# Antibody Fv variants against a PPOX class oxidoreductase

The target is a bacterial TIGR03618 family F420-dependent PPOX class oxidoreductase.

Target sequence: MTDPVDTKAKLEAFLAEPRLGTLITRRRDGTPVGVPVWFEWTGTSVEMFASRTSAKVRRVRKNPAASLVVANHIGEYEAWVSFEGAVTVSDQGGIELANRLASRYWDLSDPRNRKELDSWERNPEAFCLLKLTPHRIRTG

Starting Fv, numbered sequentially along each chain: VH: QITLKESGPTLVKPTQTLTLTCTVSGFSLTDYEVNWIRQPPGKALEWLGVIYENDSKFYNAAFMSRLTITKDNSKNQVVLTMNNMDPVDTATYYCARIDDDLPTYPFAYWGQGTLVTVSS VL: DIQMTQSPSSLSASVGDRVTITCKASQDISSNLAWYQQKPGKAPKLLIYDASSRATGVPDRFSGSGYGTDFTFTISSLQPEDIATYFCQQSASMPLTFGQGTKLEIK

Co-folded model of the target and the binder:
Amino acid sequence: MTDPVDTKAKLEAFLAEPRLGTLITRRRDGTPVGVPVWFEWTGTSVEMFASRTSAKVRRVRKNPAASLVVANHIGEYEAWVSFEGAVTVSDQGGIELANRLASRYWDLSDPRNRKELDSWERNPEAFCLLKLTPHRIRTG
Amino acid sequence: QITLKESGPTLVKPTQTLTLTCTVSGFSLTDYEVNWIRQPPGKALEWLGVIYENDSKFYNAAFMSRLTITKDNSKNQVVLTMNNMDPVDTATYYCARIDDDLPTYPFAYWGQGTLVTVSS
Amino acid sequence: DIQMTQSPSSLSASVGDRVTITCKASQDISSNLAWYQQKPGKAPKLLIYDASSRATGVPDRFSGSGYGTDFTFTISSLQPEDIATYFCQQSASMPLTFGQGTKLEIK
């Protein structure tokens, strides 16, 4: 069954502020694993970054099927979105996205956050870009 | 049983190209990445690079100008090629695999290693 | 690259002694640290992963602790078969890097 057409404006309004996404991937045995991630909605895809050595990168390299769920904060009117699709892993773009998302999700005037971002920038090749291309977007 | 075994020449002359083969058993190269790691005599291990399930590669920048890692999934073989060998490249060369069920990136499976000596 | 510095570089102890080896990372690696045992002429053997978790089949006398930059590996009661070189490995960033090792000998 296909959901009604969602408006681009409603999705963009919901995602206007930074929200944690829950990225759902699968182990080789099919077990679903959910982990919180920072993300950016580009209008056509969901972009995330991760360390090349992380388990989530290993899982999507083996099985690219994934979803990302984003829900309202406690105390907001109930709203959510689910992006269902496939994740690709790119060797380039990860550190650039990490910088954009650190600016969005952290207070960079806090020296602890600034120091952490600086450490990432010292090893930029440690990061890869994960791009979820949805074949279905669901909302509630 | 998971095994990895390195094979190839044990003596190489300076400037020559080294080719080593890692033959794997007990797992498929379509399911797991394989890493190459070397250990110069009496020194720390040096990570060289990795080849992933989908043939993408990531190399240690210190070696990437002369290093190529390839594989043949049907033969269960991963091949290390290193150009322009020098006596400082004398080392025991290992192929290794992580335990994918464990967090972080721990090398649970190692080949026995092959000593490659670079001398005239 | 993330440098891993071990101390001491060598250590001599008696059977039954508590042995402690440290590893310091040049930047925060969270818990992305493993410890290996390597006997002469042999491939490394994984002992500890994720800073503190024992690999399957590793005796209880081996343990690890630490987070961030400072890590400790401990043998609670040294046994004769524990003669080896021990070293750490970080996995927070590629290239993966290893400590230079600590050679452990029995008095």

All complexes described here are modeled, and the binding outcomes drawn from them are predictions rather than measurements.

## Heavy-chain loops

With heavy-chain D31E in place, the binder is predicted to match the starting design, which serves as the first baseline. This CDR-H1 residue hydrogen-bonds to target K62 through its backbone both before and after the change. Lengthening the side chain preserves that bond and the negative charge, which may explain the tolerance. D31 is retained.

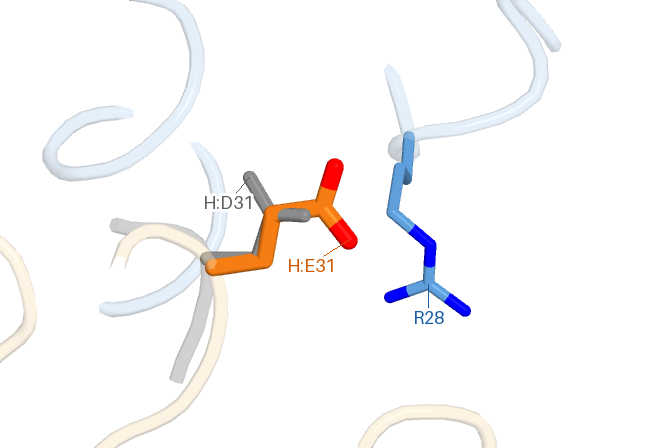
Heavy-chain D31E is shown near target R28, with the old side chain in gray, the new one in orange and the target residue in blue. Throughout, dashed lines are the polar contacts of just the one model drawn; the description keeps to bonds found in a majority of the models.

The predicted interface for heavy-chain Y105V is far worse than that of the baseline. The CDR-H3 tyrosine rests against T53 in a target loop, whereas the valine variant cannot be placed reliably on the target. A short, branched side chain probably lacks the reach and broad surface of the ring. Y105 stays.

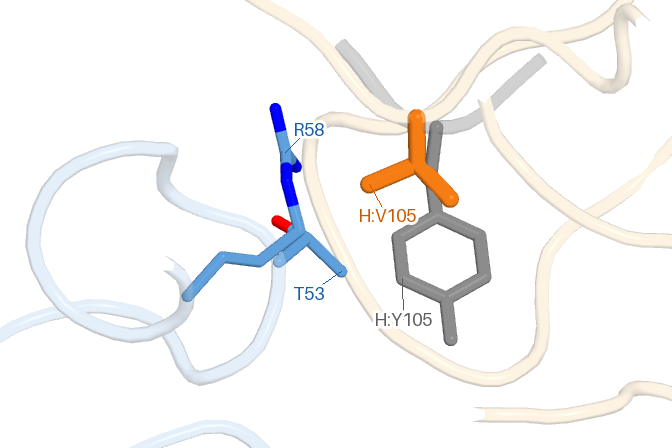
Heavy-chain Y105V is shown with target T53 and R58.

Under heavy-chain N54D/S56N, predicted affinity hardly moves. In CDR-H2, position 54 goes from grazing target R61 to forming a salt bridge with it, while position 56 gives up its hydrogen bond to R61 and only brushes target R61, V89 and D91. Light-chain S93 gains a hydrogen bond to target N123, but light-chain D1 and A92 lose their backbone bonds to target N123 and S51, respectively. The gains and losses plausibly cancel, and neither change is kept.

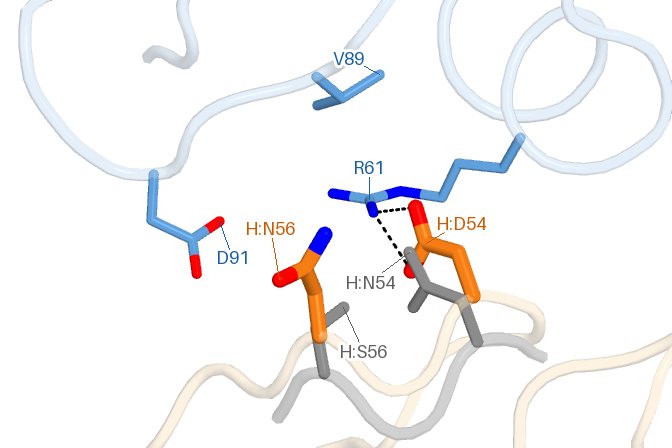
Heavy-chain N54D/S56N is shown with target R61, V89 and D91.

With heavy-chain Y32R, the binder is expected to bind less tightly. The CDR-H1 tyrosine lies against target R28 and hydrogen-bonds to it, while the arginine variant has no dependable modeled arrangement. Losing the ring and bringing a positive charge close to a target arginine are both plausible costs. The baseline keeps Y32.

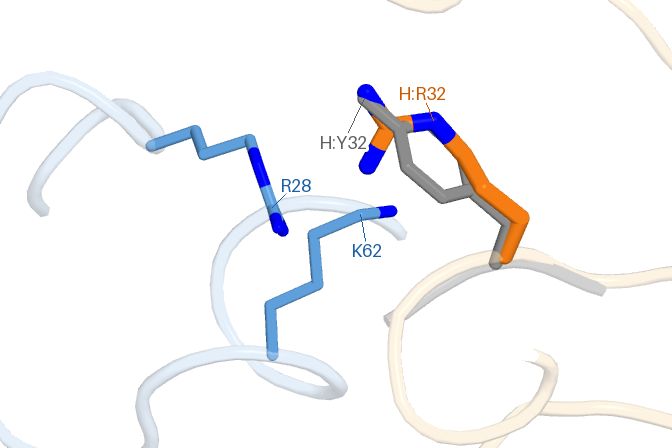
Heavy-chain Y32R is shown with target R28 and K62.

Predicted binding by the heavy-chain Y52F variant trails that of the baseline. Either ring at this CDR-H2 position lies against target R61, and the variant even adds packing between heavy-chain D31 and target R28, and between heavy-chain E53 and target K62. The result suggests a role for the hydroxyl, but the contacts do not explain it. Y52 is retained.

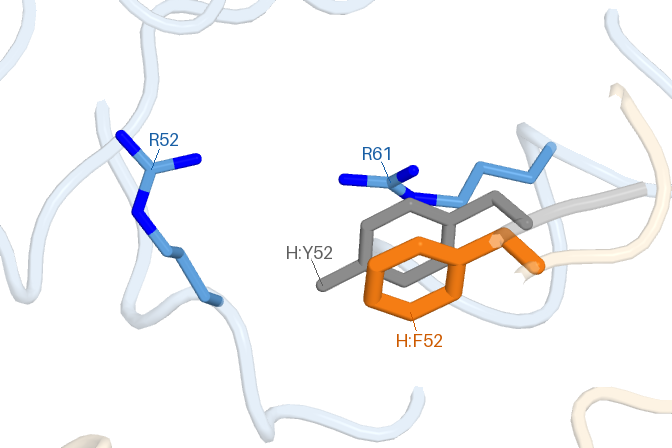
Heavy-chain Y52F is shown with target R52 and R61.

## Light-chain CDR-L3

The next variant carries light-chain S91G/S93Y, and its predicted affinity improves. Position 91 keeps its backbone hydrogen bond to target T53. At position 93, serine only skims target N123 and A126, whereas tyrosine settles against target S51, A126 and F127. Light-chain A92 also gains a backbone bond to target T53, and heavy-chain D31 gains packing and a salt bridge with target R28. The larger ring plausibly covers a partly nonpolar patch that serine leaves open, although this variant alone cannot separate the two changes. Both enter the new baseline.

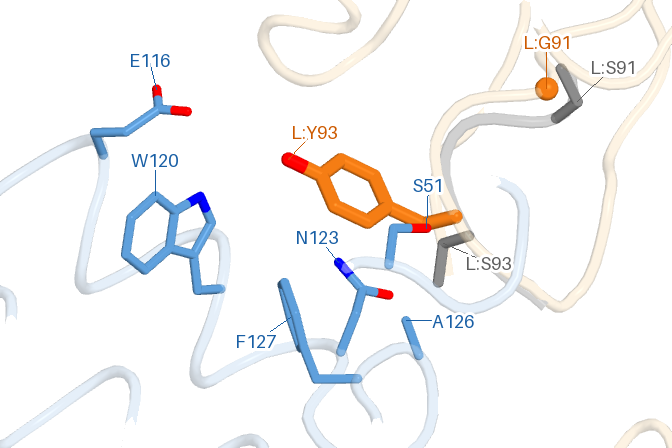
Light-chain S91G/S93Y is shown with target S51, E116, W120, N123, A126 and F127.

With light-chain G91A in place, the modeled binder appears to match the new baseline. The backbone bond to target T53 persists, and light-chain Y93 picks up contact with target W120. Serine, glycine and alanine all supply the same bond, suggesting that the main chain matters more here than the choice among small side chains. G91 stays.

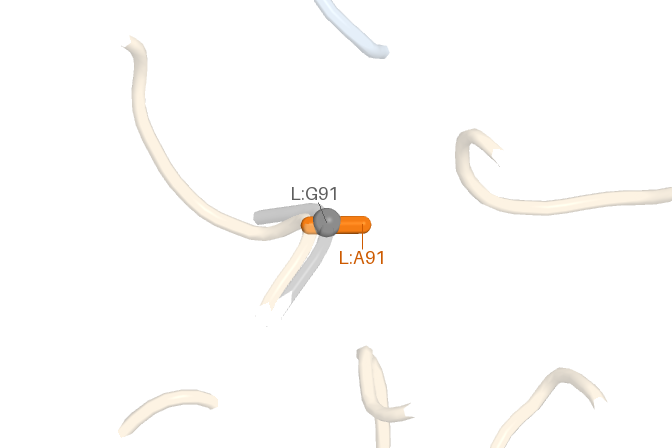
Light-chain G91A is shown with no target residue close enough to draw.

## Heavy-chain CDR-H3 and CDR-H1

The predicted interface for heavy-chain P106A is better than that of the baseline. Neither residue at this CDR-H3 position makes lasting contact with the target, but the surroundings shift. A backbone hydrogen bond to target R58 passes from heavy-chain T104 to P103, heavy-chain Y105 comes to lie against R58, and heavy-chain E33 forms a salt bridge with target K62. Removing proline's backbone constraint may let the loop fit the target helix more closely. P106A is carried forward.

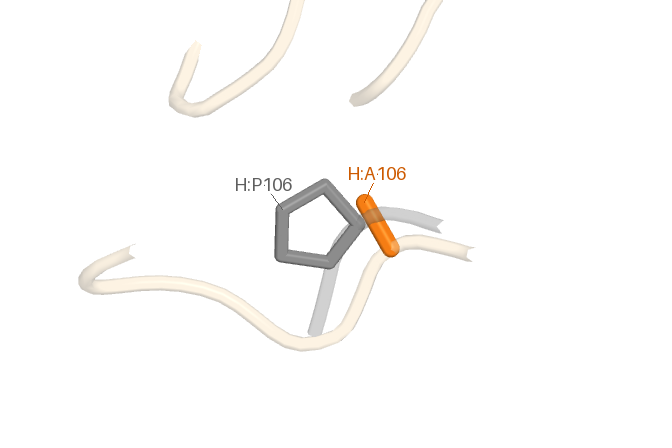
Heavy-chain P106A is shown with no target residue near enough to include.

Under heavy-chain E33S, computed affinity stays about level. Serine at this CDR-H1 position loses the salt bridge to target K62 and finds no stable replacement. That bridge therefore seems to contribute little, perhaps because heavy-chain E53 and D100 also pair with the same lysine. The baseline keeps E33.

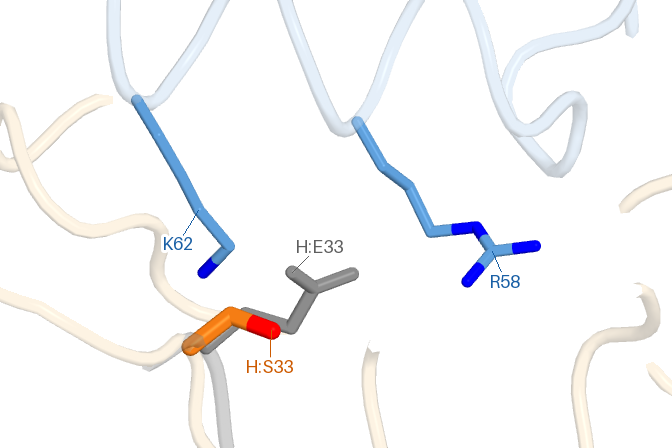
Heavy-chain E33S is shown with target R58 and K62.

## CDR-L3 and CDR-H3

With light-chain G91A/Y93S, the binder is expected to bind less tightly. A91 keeps the backbone bond to target T53. S93 touches target A126 and hydrogen-bonds to target N123, but the ring's contacts with target S51 and F127 disappear, as does the backbone bond from light-chain D1 to N123. Because G91A alone is neutral on the earlier baseline, loss of the tyrosine is the likelier cause. The pair is set aside.

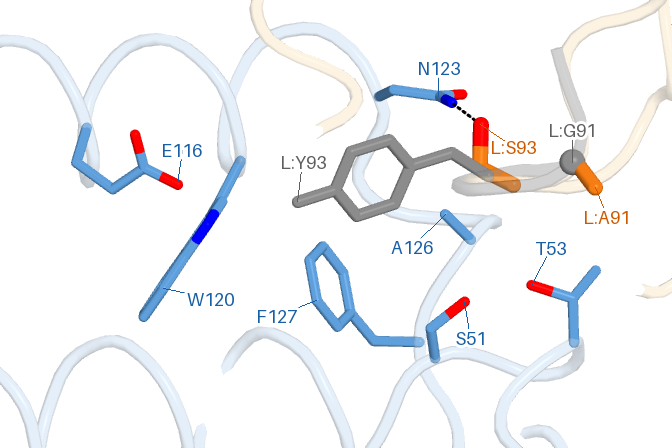
Light-chain G91A/Y93S is shown with target S51, T53, E116, W120, N123, A126 and F127.

Predicted binding by the variant combining heavy-chain L102W with light-chain Y93V falls far behind that of the baseline. W102 preserves the CDR-H3 backbone bond to target R58, while V93 contacts target N123 and A126 but no longer S51 or F127. Heavy-chain D101 gains packing and a salt bridge with target R27, and heavy-chain D100 loses its packing against target K62. The missing tyrosine ring, the bulky tryptophan or both could be responsible. Neither change is kept.

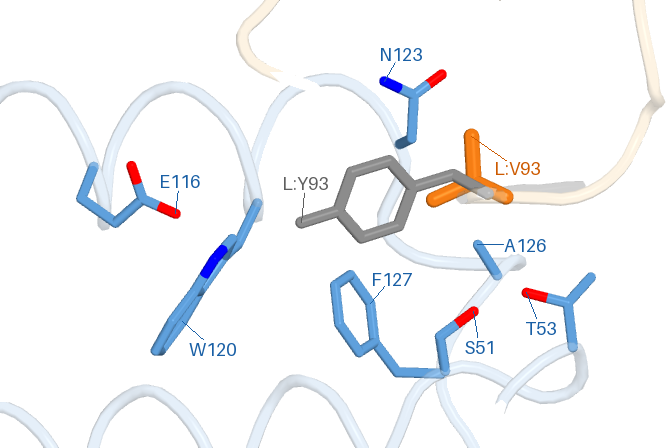
Light-chain Y93V is shown with target S51, T53, E116, W120, N123, A126 and F127.

Heavy-chain P103R is next paired with light-chain Y93I, and predicted affinity worsens. R103 retains the backbone bond to target R58, though it brings a positive charge toward a basic helix. I93 rests against target N123 in place of S51, A126 and F127. The two effects cannot be separated, but serine, valine and isoleucine all miss the same two target strand residues, suggesting that hydrophobicity alone does not replace the ring's reach. The baseline stands.

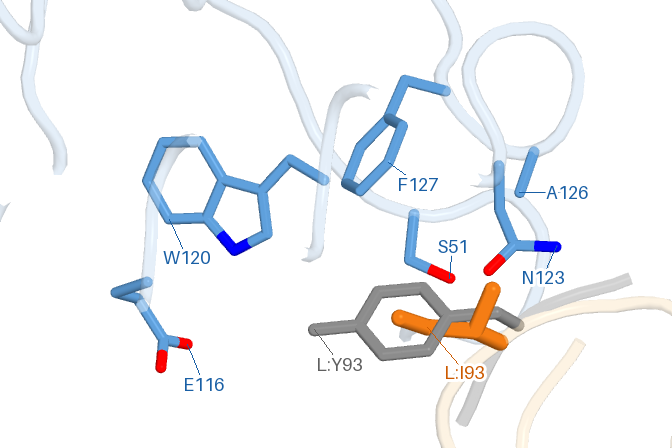
Light-chain Y93I is shown with target S51, E116, W120, N123, A126 and F127.

## CDR-L1, CDR-H1 and CDR-L3

With light-chain N32D in place, the binder is predicted to perform much like the baseline. Neither asparagine nor aspartate at this CDR-L1 position engages the target consistently, so the added charge probably has no partner. N32 stays.

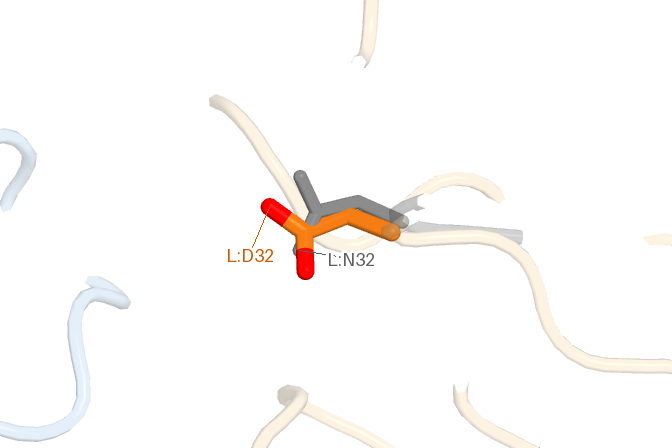
Light-chain N32D is shown with no target residue within drawing range.

The predicted interface for heavy-chain E33A is about equal to that of the baseline. Alanine gives up the salt bridge to target K62, while heavy-chain D100 gains one with target R58. That gain could compensate, but E33S is tolerated without it, so the simpler inference is that the E33 bridge is dispensable. The change is not adopted.

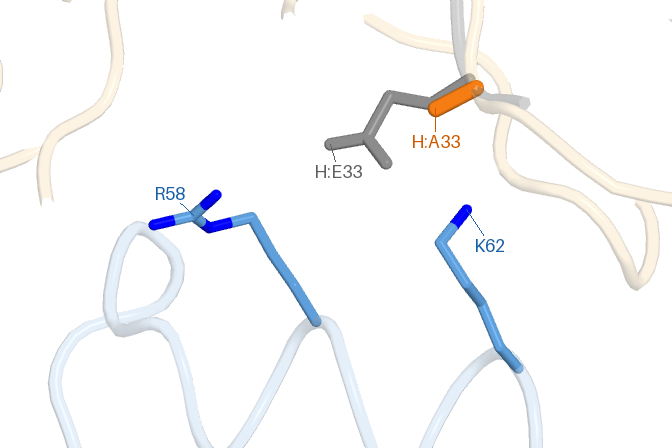
Heavy-chain E33A is shown with target R58 and K62.

Under light-chain M94Q, predicted affinity is essentially unchanged. Both side chains at this CDR-L3 position lie along target R52 and T53. Glutamine resembles methionine in length and flexibility, which may matter more than polarity against this polar loop. M94 is retained.

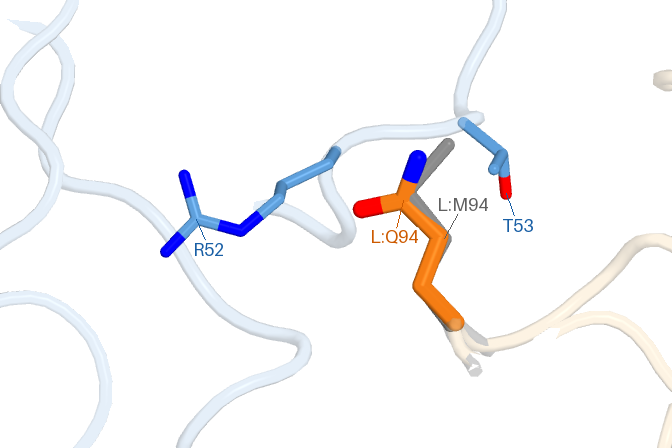
Light-chain M94Q is shown with target R52 and T53.

## The interface as a whole

The best design combines heavy-chain P106A with light-chain S91G/S93Y. It is predicted to bind far better than the starting Fv, and its interface is modeled with moderate confidence.

Final sequence: VH: QITLKESGPTLVKPTQTLTLTCTVSGFSLTDYEVNWIRQPPGKALEWLGVIYENDSKFYNAAFMSRLTITKDNSKNQVVLTMNNMDPVDTATYYCARIDDDLPTYAFAYWGQGTLVTVSS VL: DIQMTQSPSSLSASVGDRVTITCKASQDISSNLAWYQQKPGKAPKLLIYDASSRATGVPDRFSGSGYGTDFTFTISSLQPEDIATYFCQQGAYMPLTFGQGTKLEIK

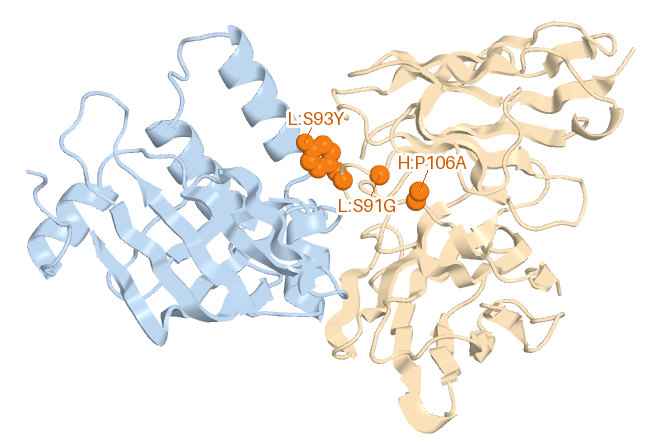
The final complex is shown with the target in pale blue, the binder in pale orange and the side chains that differ from the start as orange spheres.

Against the target's basic residues R28, R58, R61 and K62, the predictions favor a heavy chain that presents tyrosines alongside acidic groups. Heavy-chain Y32 meets target R28, Y52 meets target R61, and Y105 meets target T53 and R58. Heavy-chain E53 and D100 supply salt bridges, although neither is tested by substitution. Alanine is favored over proline at heavy-chain 106, apparently through the fit of CDR-H3 around target R58.

On the light chain, the predictions favor tyrosine at 93 to span target S51, A126 and F127. A small residue at light-chain 91 maintains the backbone bond to target T53, and either methionine or glutamine serves at light-chain 94.

The predictions argue against heavy-chain Y105V, Y32R and even the conservative Y52F, and every variant that replaces light-chain Y93 with a smaller or aliphatic residue fares worse. Variants that add a salt bridge at heavy-chain 54 or remove one at heavy-chain 33 show little net effect, so well-placed tyrosines and loop fit appear to deserve priority over extra charge pairs.